The target, an antitoxin from Pseudomonas: MNSPLFSSVVAYAQQCERQLAEILHLRPNLDRKQVSAWVDEQSHARADSDPLQLLRLINAKVRSGKRLPWE

The starting design, a 90-residue minibinder: NNNPTEEEEKFIKQIVKILFQIRRIFDGDFSKEERRKRVREALKYIRELKEKVDSEEMIDIIKLVLRLLKSLVKEYLGDEELIKKIEELL

Predicted structure:
């Protein structure tokens, strides 16, 4: 598919994957499935949420040594 | 200039939300019956999104997501009824 909108979807999804990879690199003991499940739950619970911002929040907490929302 | 409109940004976020939902269905510690239930829930969300969008480009992207879901259902569930439901939206 050769569409600017599709390219934007792919780029957004790639940014989410990069955030997840960084989170797991910084804290290897985390369960990838738990992070993904939390993002799924939050993104569907709130119409104004977005997966990338949720992952950036988790990344920021990991980088600052703060508690994760499910801990 | 490839900056998405506000409507396109909302759509992009909705598609990625669906992708996370699909990931959870097949990565999660769920029984096959729970996975089937969650596939039906995802299909309801995808159908509702498809009904709201008016762009051929958006519809094409939704169809790509449906083909991904169909492939996963075939591989991990082998559920012909769900496969037919997905095909009805394609």
């Amino acid at each position: 598919m050769n569409s600017p909108l599709f390219s934007s979807v792919v780029a957004y999804a790639q940014q989410c994957e990069r955030q997840l990879a960084e989170i797991l690199h910084l804290r290897p003991n985390l369960d990838r499935k738990q992070v993904s499940a939390w993002v799924d739950e939050q993104s569907h619970a709130r119409a104004d949420s977005d997966p990338l911002q949720l992952l950036r929040l988790i990344n920021a907490k990991v980088r600052s040594g703060k508690r994760l929302p499910w801990e | 200039n490839n900056n998405p409109t506000e409507e396109e940004e909302k759509f992009i976020k909705q598609i990625v939300k669906i992708l996370f939902q699909i990931r959870r269905i097949f990565d999660g510690d769920f029984s096959k019956e729970e996975r089937r239930k969650r596939v039906r829930e995802a299909l309801k969300y995808i159908r509702e999104l498809k009904e709201k969008v008016d762009s051929e480009e958006m519809i094409d992207i939704i169809k790509l997501v449906l083909r991904l879901l169909k492939s996963l259902v075939k591989e991990y569930l082998g559920d012909e009824e769900l496969i037919k439901k997905i095909e009805e939206l394609l």

The site ran from a nonpolar patch around target L5, F6, V9 and Y12, past C16 and P51, to a polar stretch bearing R32, D40, E41 and H44. Binder helix 1 lay along it, helix 2 touched target H44, and helix 3 covered the target's N-terminal end. All structures and binding outcomes here were computed, not measured.

The first design, V16L/E57Q/M58W, was predicted to destabilize the complex severely. Binder V16 had rested against target Y12 and P51, while binder E57 and M58 met target L5, with E57 also hydrogen-bonding to its backbone and to target S3. No reliable pose emerged, so crowding by leucine or tryptophan was only a possibility. The starting design remained the incumbent.

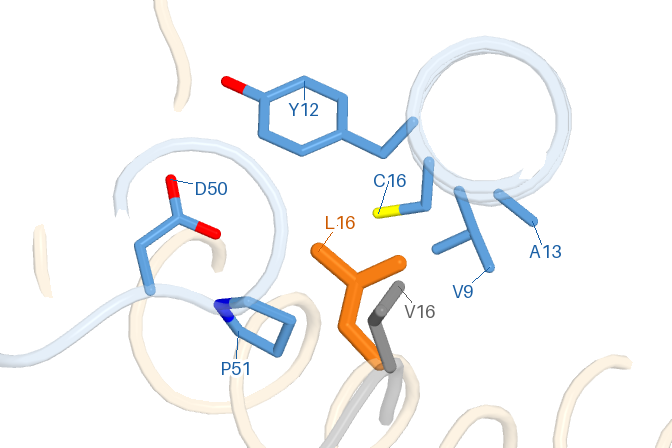
Binder V16L, with the old side chain gray, the new one orange, and target residues including Y12 and P51 blue. These views use one predicted model apiece and draw its polar contacts as dashes; the description keeps to bonds found in a majority of the models.

E8I/K17R was predicted to impair binding greatly. Binder K17 had hydrogen-bonded to the backbone of target S43, A47 and S49; arginine kept only the S43 bond. A compact ammonium group probably suited that cluster of carbonyls better than a flat guanidinium, although binder I8 also largely lost contact with target L5.

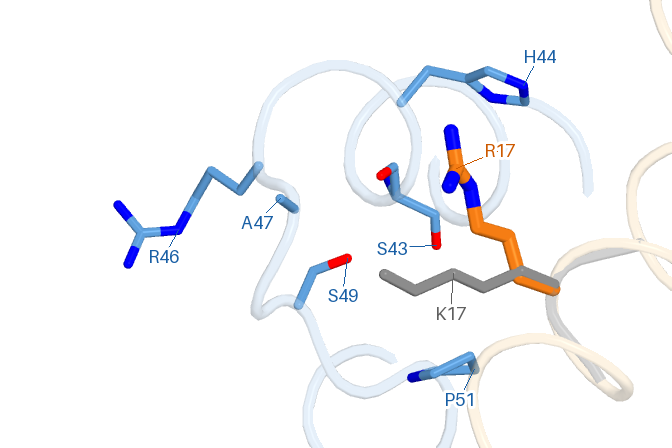
Binder K17R beside target S43, A47 and S49.

For F11Y/I15V/D27T, the prediction was a much less stable complex. Binder F11 had leaned on target L5, binder I15 had grazed target V9, and binder D27 had paired with target R32. Threonine could not supply that charge, but the binder's placement was too uncertain to reveal a cause.

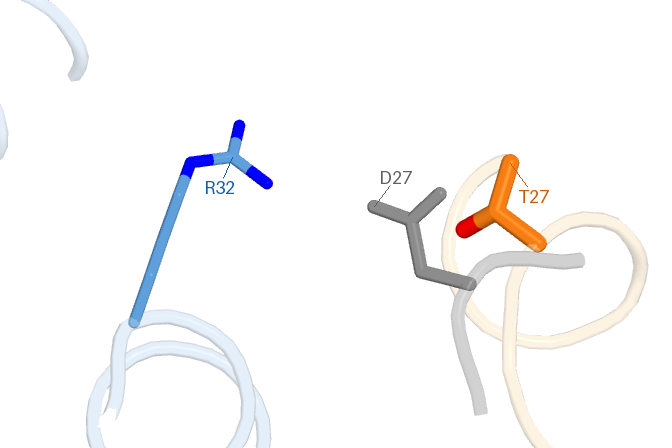
Binder D27T with target R32.

I12R/F20W/Q21K was also predicted to impair binding severely. Binder I12 had nestled among target L5, S8, V9 and Y12, binder F20 among target C16, S36, V39 and P51, and binder Q21 against target H44. Charge in the first niche or bulk in the second could have been disruptive, though there was no trustworthy pose to check.

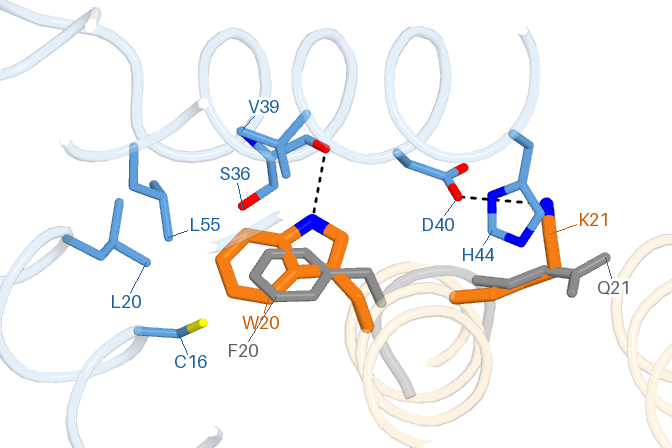
Binder F20W/Q21K near target C16, V39 and H44.

Substantial destabilization was predicted for K13Q/K17V/R23F. The salt bridges from binder K13 to target D50 and from binder R23 to target E17 both disappeared. Binder V17 still touched target S43 and P51, but its side chain could donate no hydrogen bonds. Any of these polar losses might have mattered.

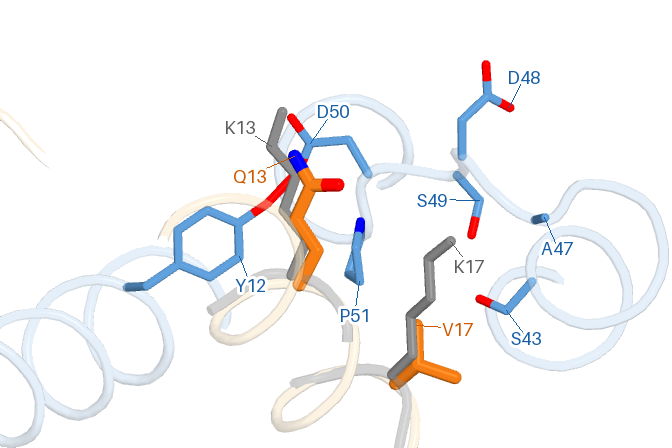
Binder K17V/K13Q with target Y12, S43, D50 and P51.

K17Y/Q21M/D60A was predicted to impair binding sharply. Binder Y17 hydrogen-bonded to target D40 and H44 in place of lysine's backbone partners, while binder M21 only brushed target D40 and binder A60 scarcely reached target M1. The new bonds apparently did not repay what was lost.

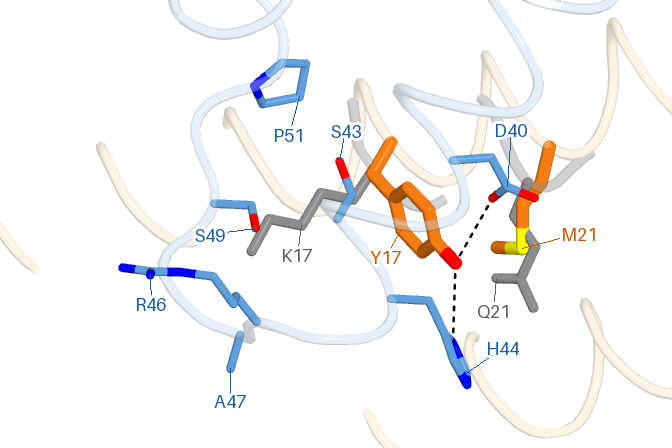
Binder K17Y/Q21M facing target D40, S43 and H44.

With N2V/K13H/K17S, the complex was predicted to be far less stable. Binder H13 stayed against target Y12 and D50 without the salt bridge, and binder S17 seemed too short to reach the backbone that lysine had held. Binder position 2 had no lasting contact either way.

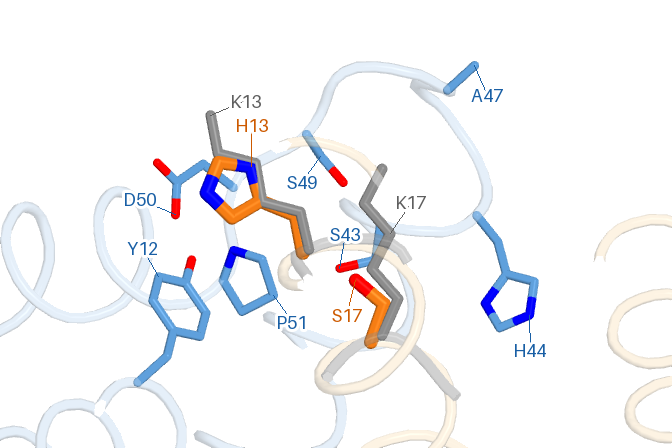
Binder K17S/K13H near target Y12, S43 and D50.

Q21I/Y45W/D60L was predicted to destabilize the complex considerably. Binder I21 and L60 kept their predecessors' contacts with target H44 and M1, respectively, but binder W45 made little of tyrosine's contact with H44, and binder R24 stopped packing against target E41. These modest shifts did not fully explain so large a loss.

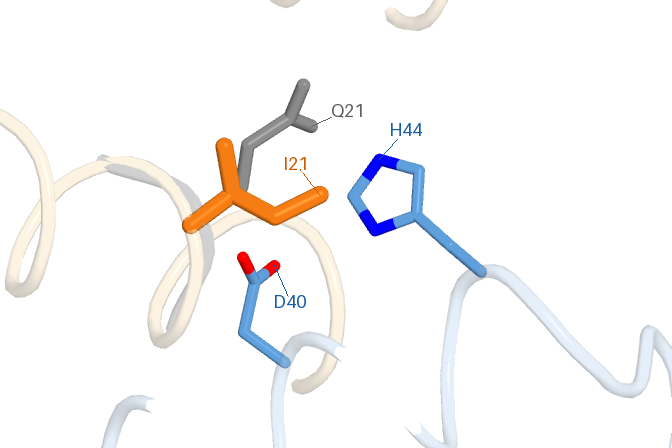
Binder Q21I beside target D40 and H44.

F11V/R23N/D60I was predicted to impair binding heavily. The smaller binder V11 no longer held target L5, and binder N23 gave up the salt bridge to target E17, while binder I60 stayed on target M1. Binder D27 also lost its pairing with target R32, and binder E57 its hydrogen bond to target S3, suggesting loosening at both ends.

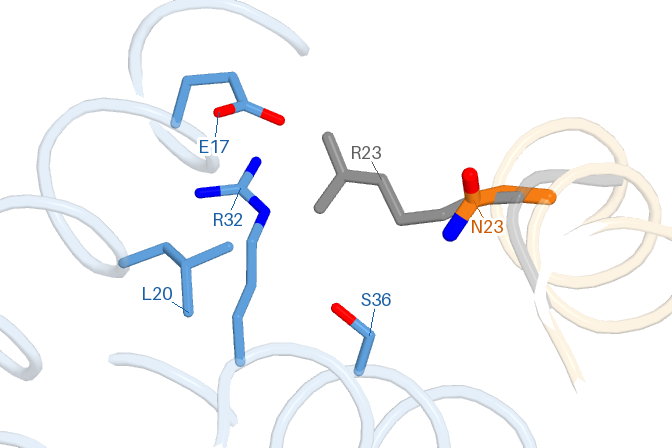
Binder R23N with target E17, R32 and S36.

N2F/Y45I/I61P left predicted binding essentially unchanged, and the starting design stayed the incumbent. Binder F2 brought a previously unengaged loop position onto target P4, L5 and S8. Binder P61 kept target F6 and traded M1 and L5 for V9, while binder I45 hardly reached target H44. Proline usually strains a helix, so gains and losses may have cancelled.

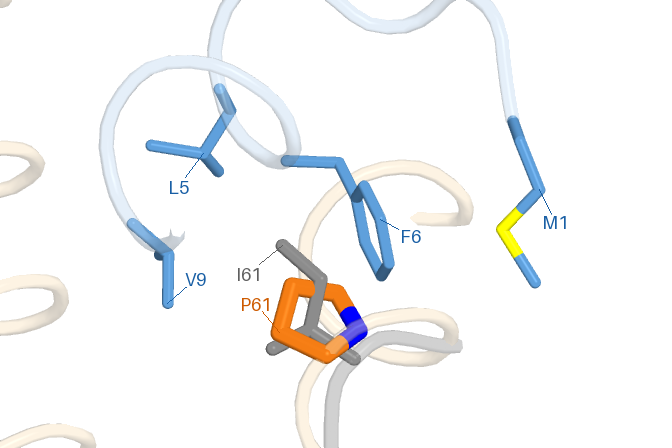
Binder I61P among target M1, L5, F6 and V9.

Q21R/D27E/D60E was predicted to stabilize the complex and became the incumbent. Where glutamine had simply lain against target H44, binder R21 added a hydrogen bond to it and a salt bridge to target D40. Binder E27 and E60 preserved the aspartates' contacts. Arginine's reach and charge offered the likeliest explanation, although that substitution was not tested alone.

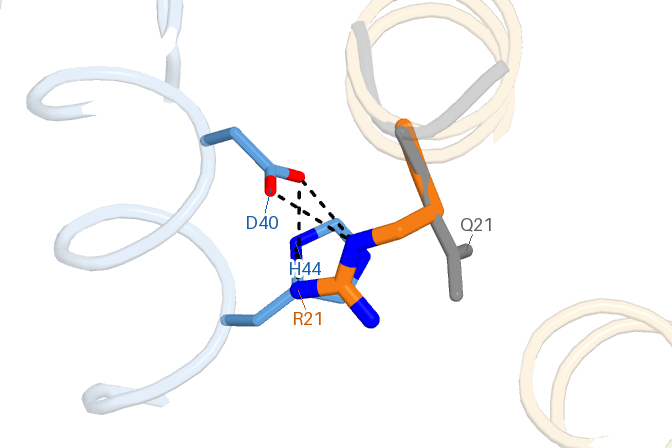
Binder Q21R beside target D40 and H44.

Against this incumbent, I12V/V16I/R21Q was predicted to impair binding. Returning binder position 21 to glutamine removed the bonds to target D40 and H44, and binder V12 lost target L5. Binder I16 gained target A13, apparently too little to compensate.

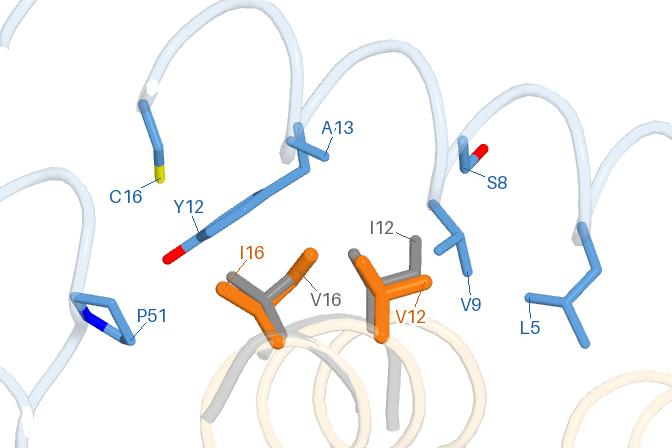
Binder I12V/V16I along target L5, V9, Y12 and A13.

K13I/E60D was predicted to improve binding, and both substitutions were carried forward. Binder I13 remained against target Y12 and D50 despite losing the salt bridge, and the restored binder D60 still met target M1. A branched hydrocarbon may have suited the tyrosine ring, but the contacts alone did not explain the gain.

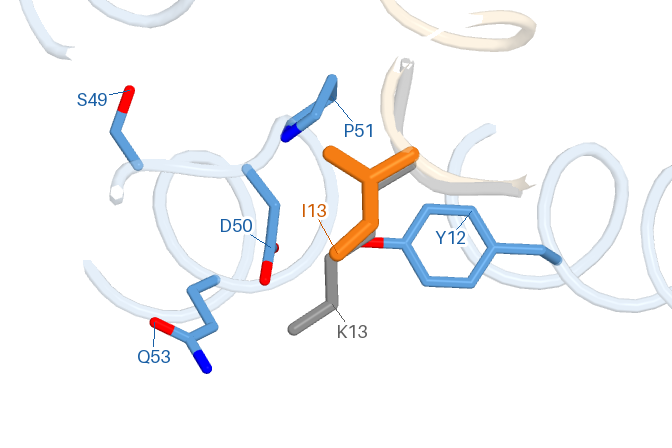
Binder K13I next to target Y12 and D50.

A less stable complex was predicted for F20K/R23V/R24I. Binder K20 took over the salt bridge to target E17 that binder V23 could not make, but lost phenylalanine's contact with target V39. Binder I24 forfeited the salt bridges to target D40 and E41. Placing a charge beside target C16 and P51 may have added to the cost.

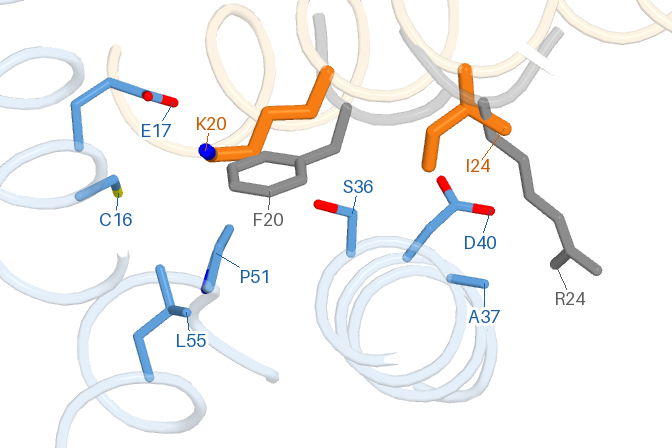
Binder F20K/R24I with target C16, E17, D40 and P51.

V16M/R24H/E56Q was predicted to improve binding and replaced the incumbent. Binder M16 kept target Y12 and exchanged P51 for A13. Binder H24 stayed against target A37, D40 and E41, with a hydrogen bond to D40 replacing arginine's salt bridges; binder Q56 remained off the interface. Binder F20 gained contact with target S36 and D40, and binder E27 with target K33, suggesting a more snugly seated helix.

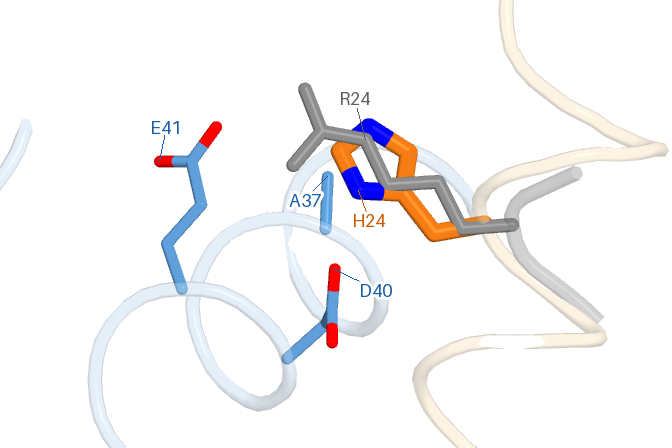
Binder R24H facing target A37, D40 and E41.

K17M/R21E was predicted to destabilize the complex drastically. Binder M17 lay against target S43, H44, D48 and P51 but could not reproduce lysine's hydrogen bonds. Binder E21 put a negative charge beside target D40, probably turning attraction into repulsion.

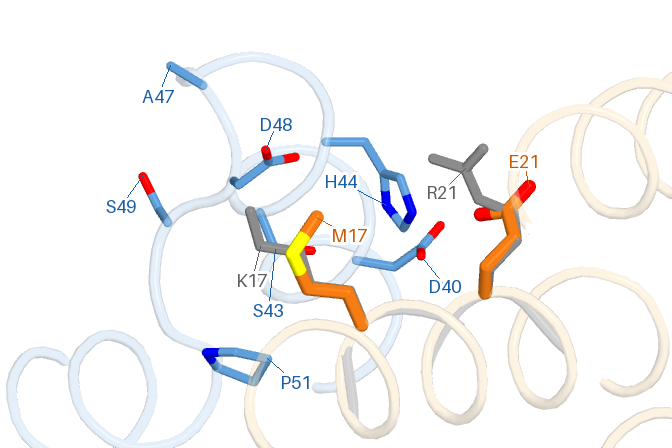
Binder K17M/R21E near target D40, S43, H44 and P51.

M16V/H24Y/D54E was predicted to impair binding greatly. Binder V16 swapped target A13 for P51 again, binder Y24 lost target E41 and the hydrogen bond to target D40, and binder E54 made no persistent contact. The packing recently gained by binder F20 and E27 vanished too, consistent with positions 16 and 24 influencing how the helix sat.

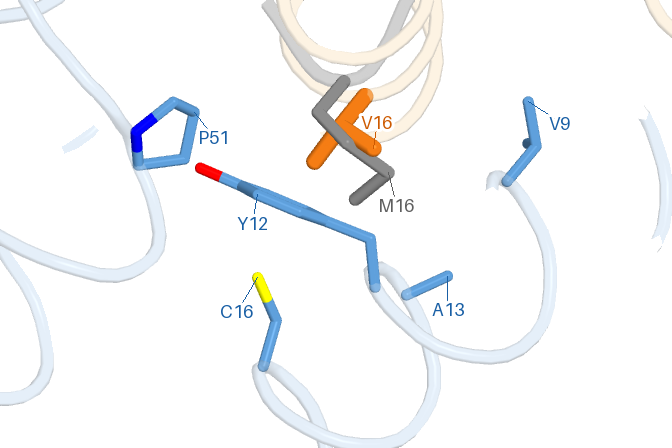
Binder M16V among target Y12, A13 and P51.

The best design overall carried K13I/V16M/Q21R/R24H/D27E/E56Q. Its interface was confidently modelled, and it was predicted to bind far better than the start.

Its sequence: NNNPTEEEEKFIIQIMKILFRIRHIFEGDFSKEERRKRVREALKYIRELKEKVDSQEMIDIIKLVLRLLKSLVKEYLGDEELIKKIEELL

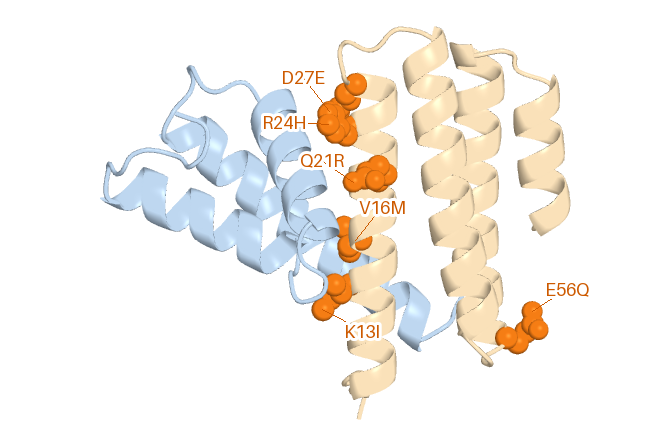
The final complex, with the target pale blue, the binder pale orange, and side chains that differ from the start as orange spheres.

The predictions favored a binder whose first helix changed chemistry along with the target surface. On the nonpolar stretch, binder F11, I12, I13, M16 and F20 covered target L5, V9, Y12, A13, C16, V39 and P51. Helix 3 supported them, with binder M58, I61 and L64 over target M1, L5 and F6, and binder E57 hydrogen-bonding nearby.

On the polar stretch, the favored binder residues were lysine at 17 for the target backbone at S43, A47 and S49; arginine at 21 for target D40 and H44; arginine at 23 for target E17; histidine at 24, alongside methionine at 16, for a hydrogen bond to target D40; and a carboxylate at 27 for target R32. Some salt bridges were expendable, since those from binder positions 13 and 24 disappeared in improved designs.

The predictions argued most consistently against replacing binder K17, and also against losing binder R23, putting charge at binder positions 12 or 20, and facing target D40 with an acid. Because every design combined substitutions, each of these preferences remained an inference.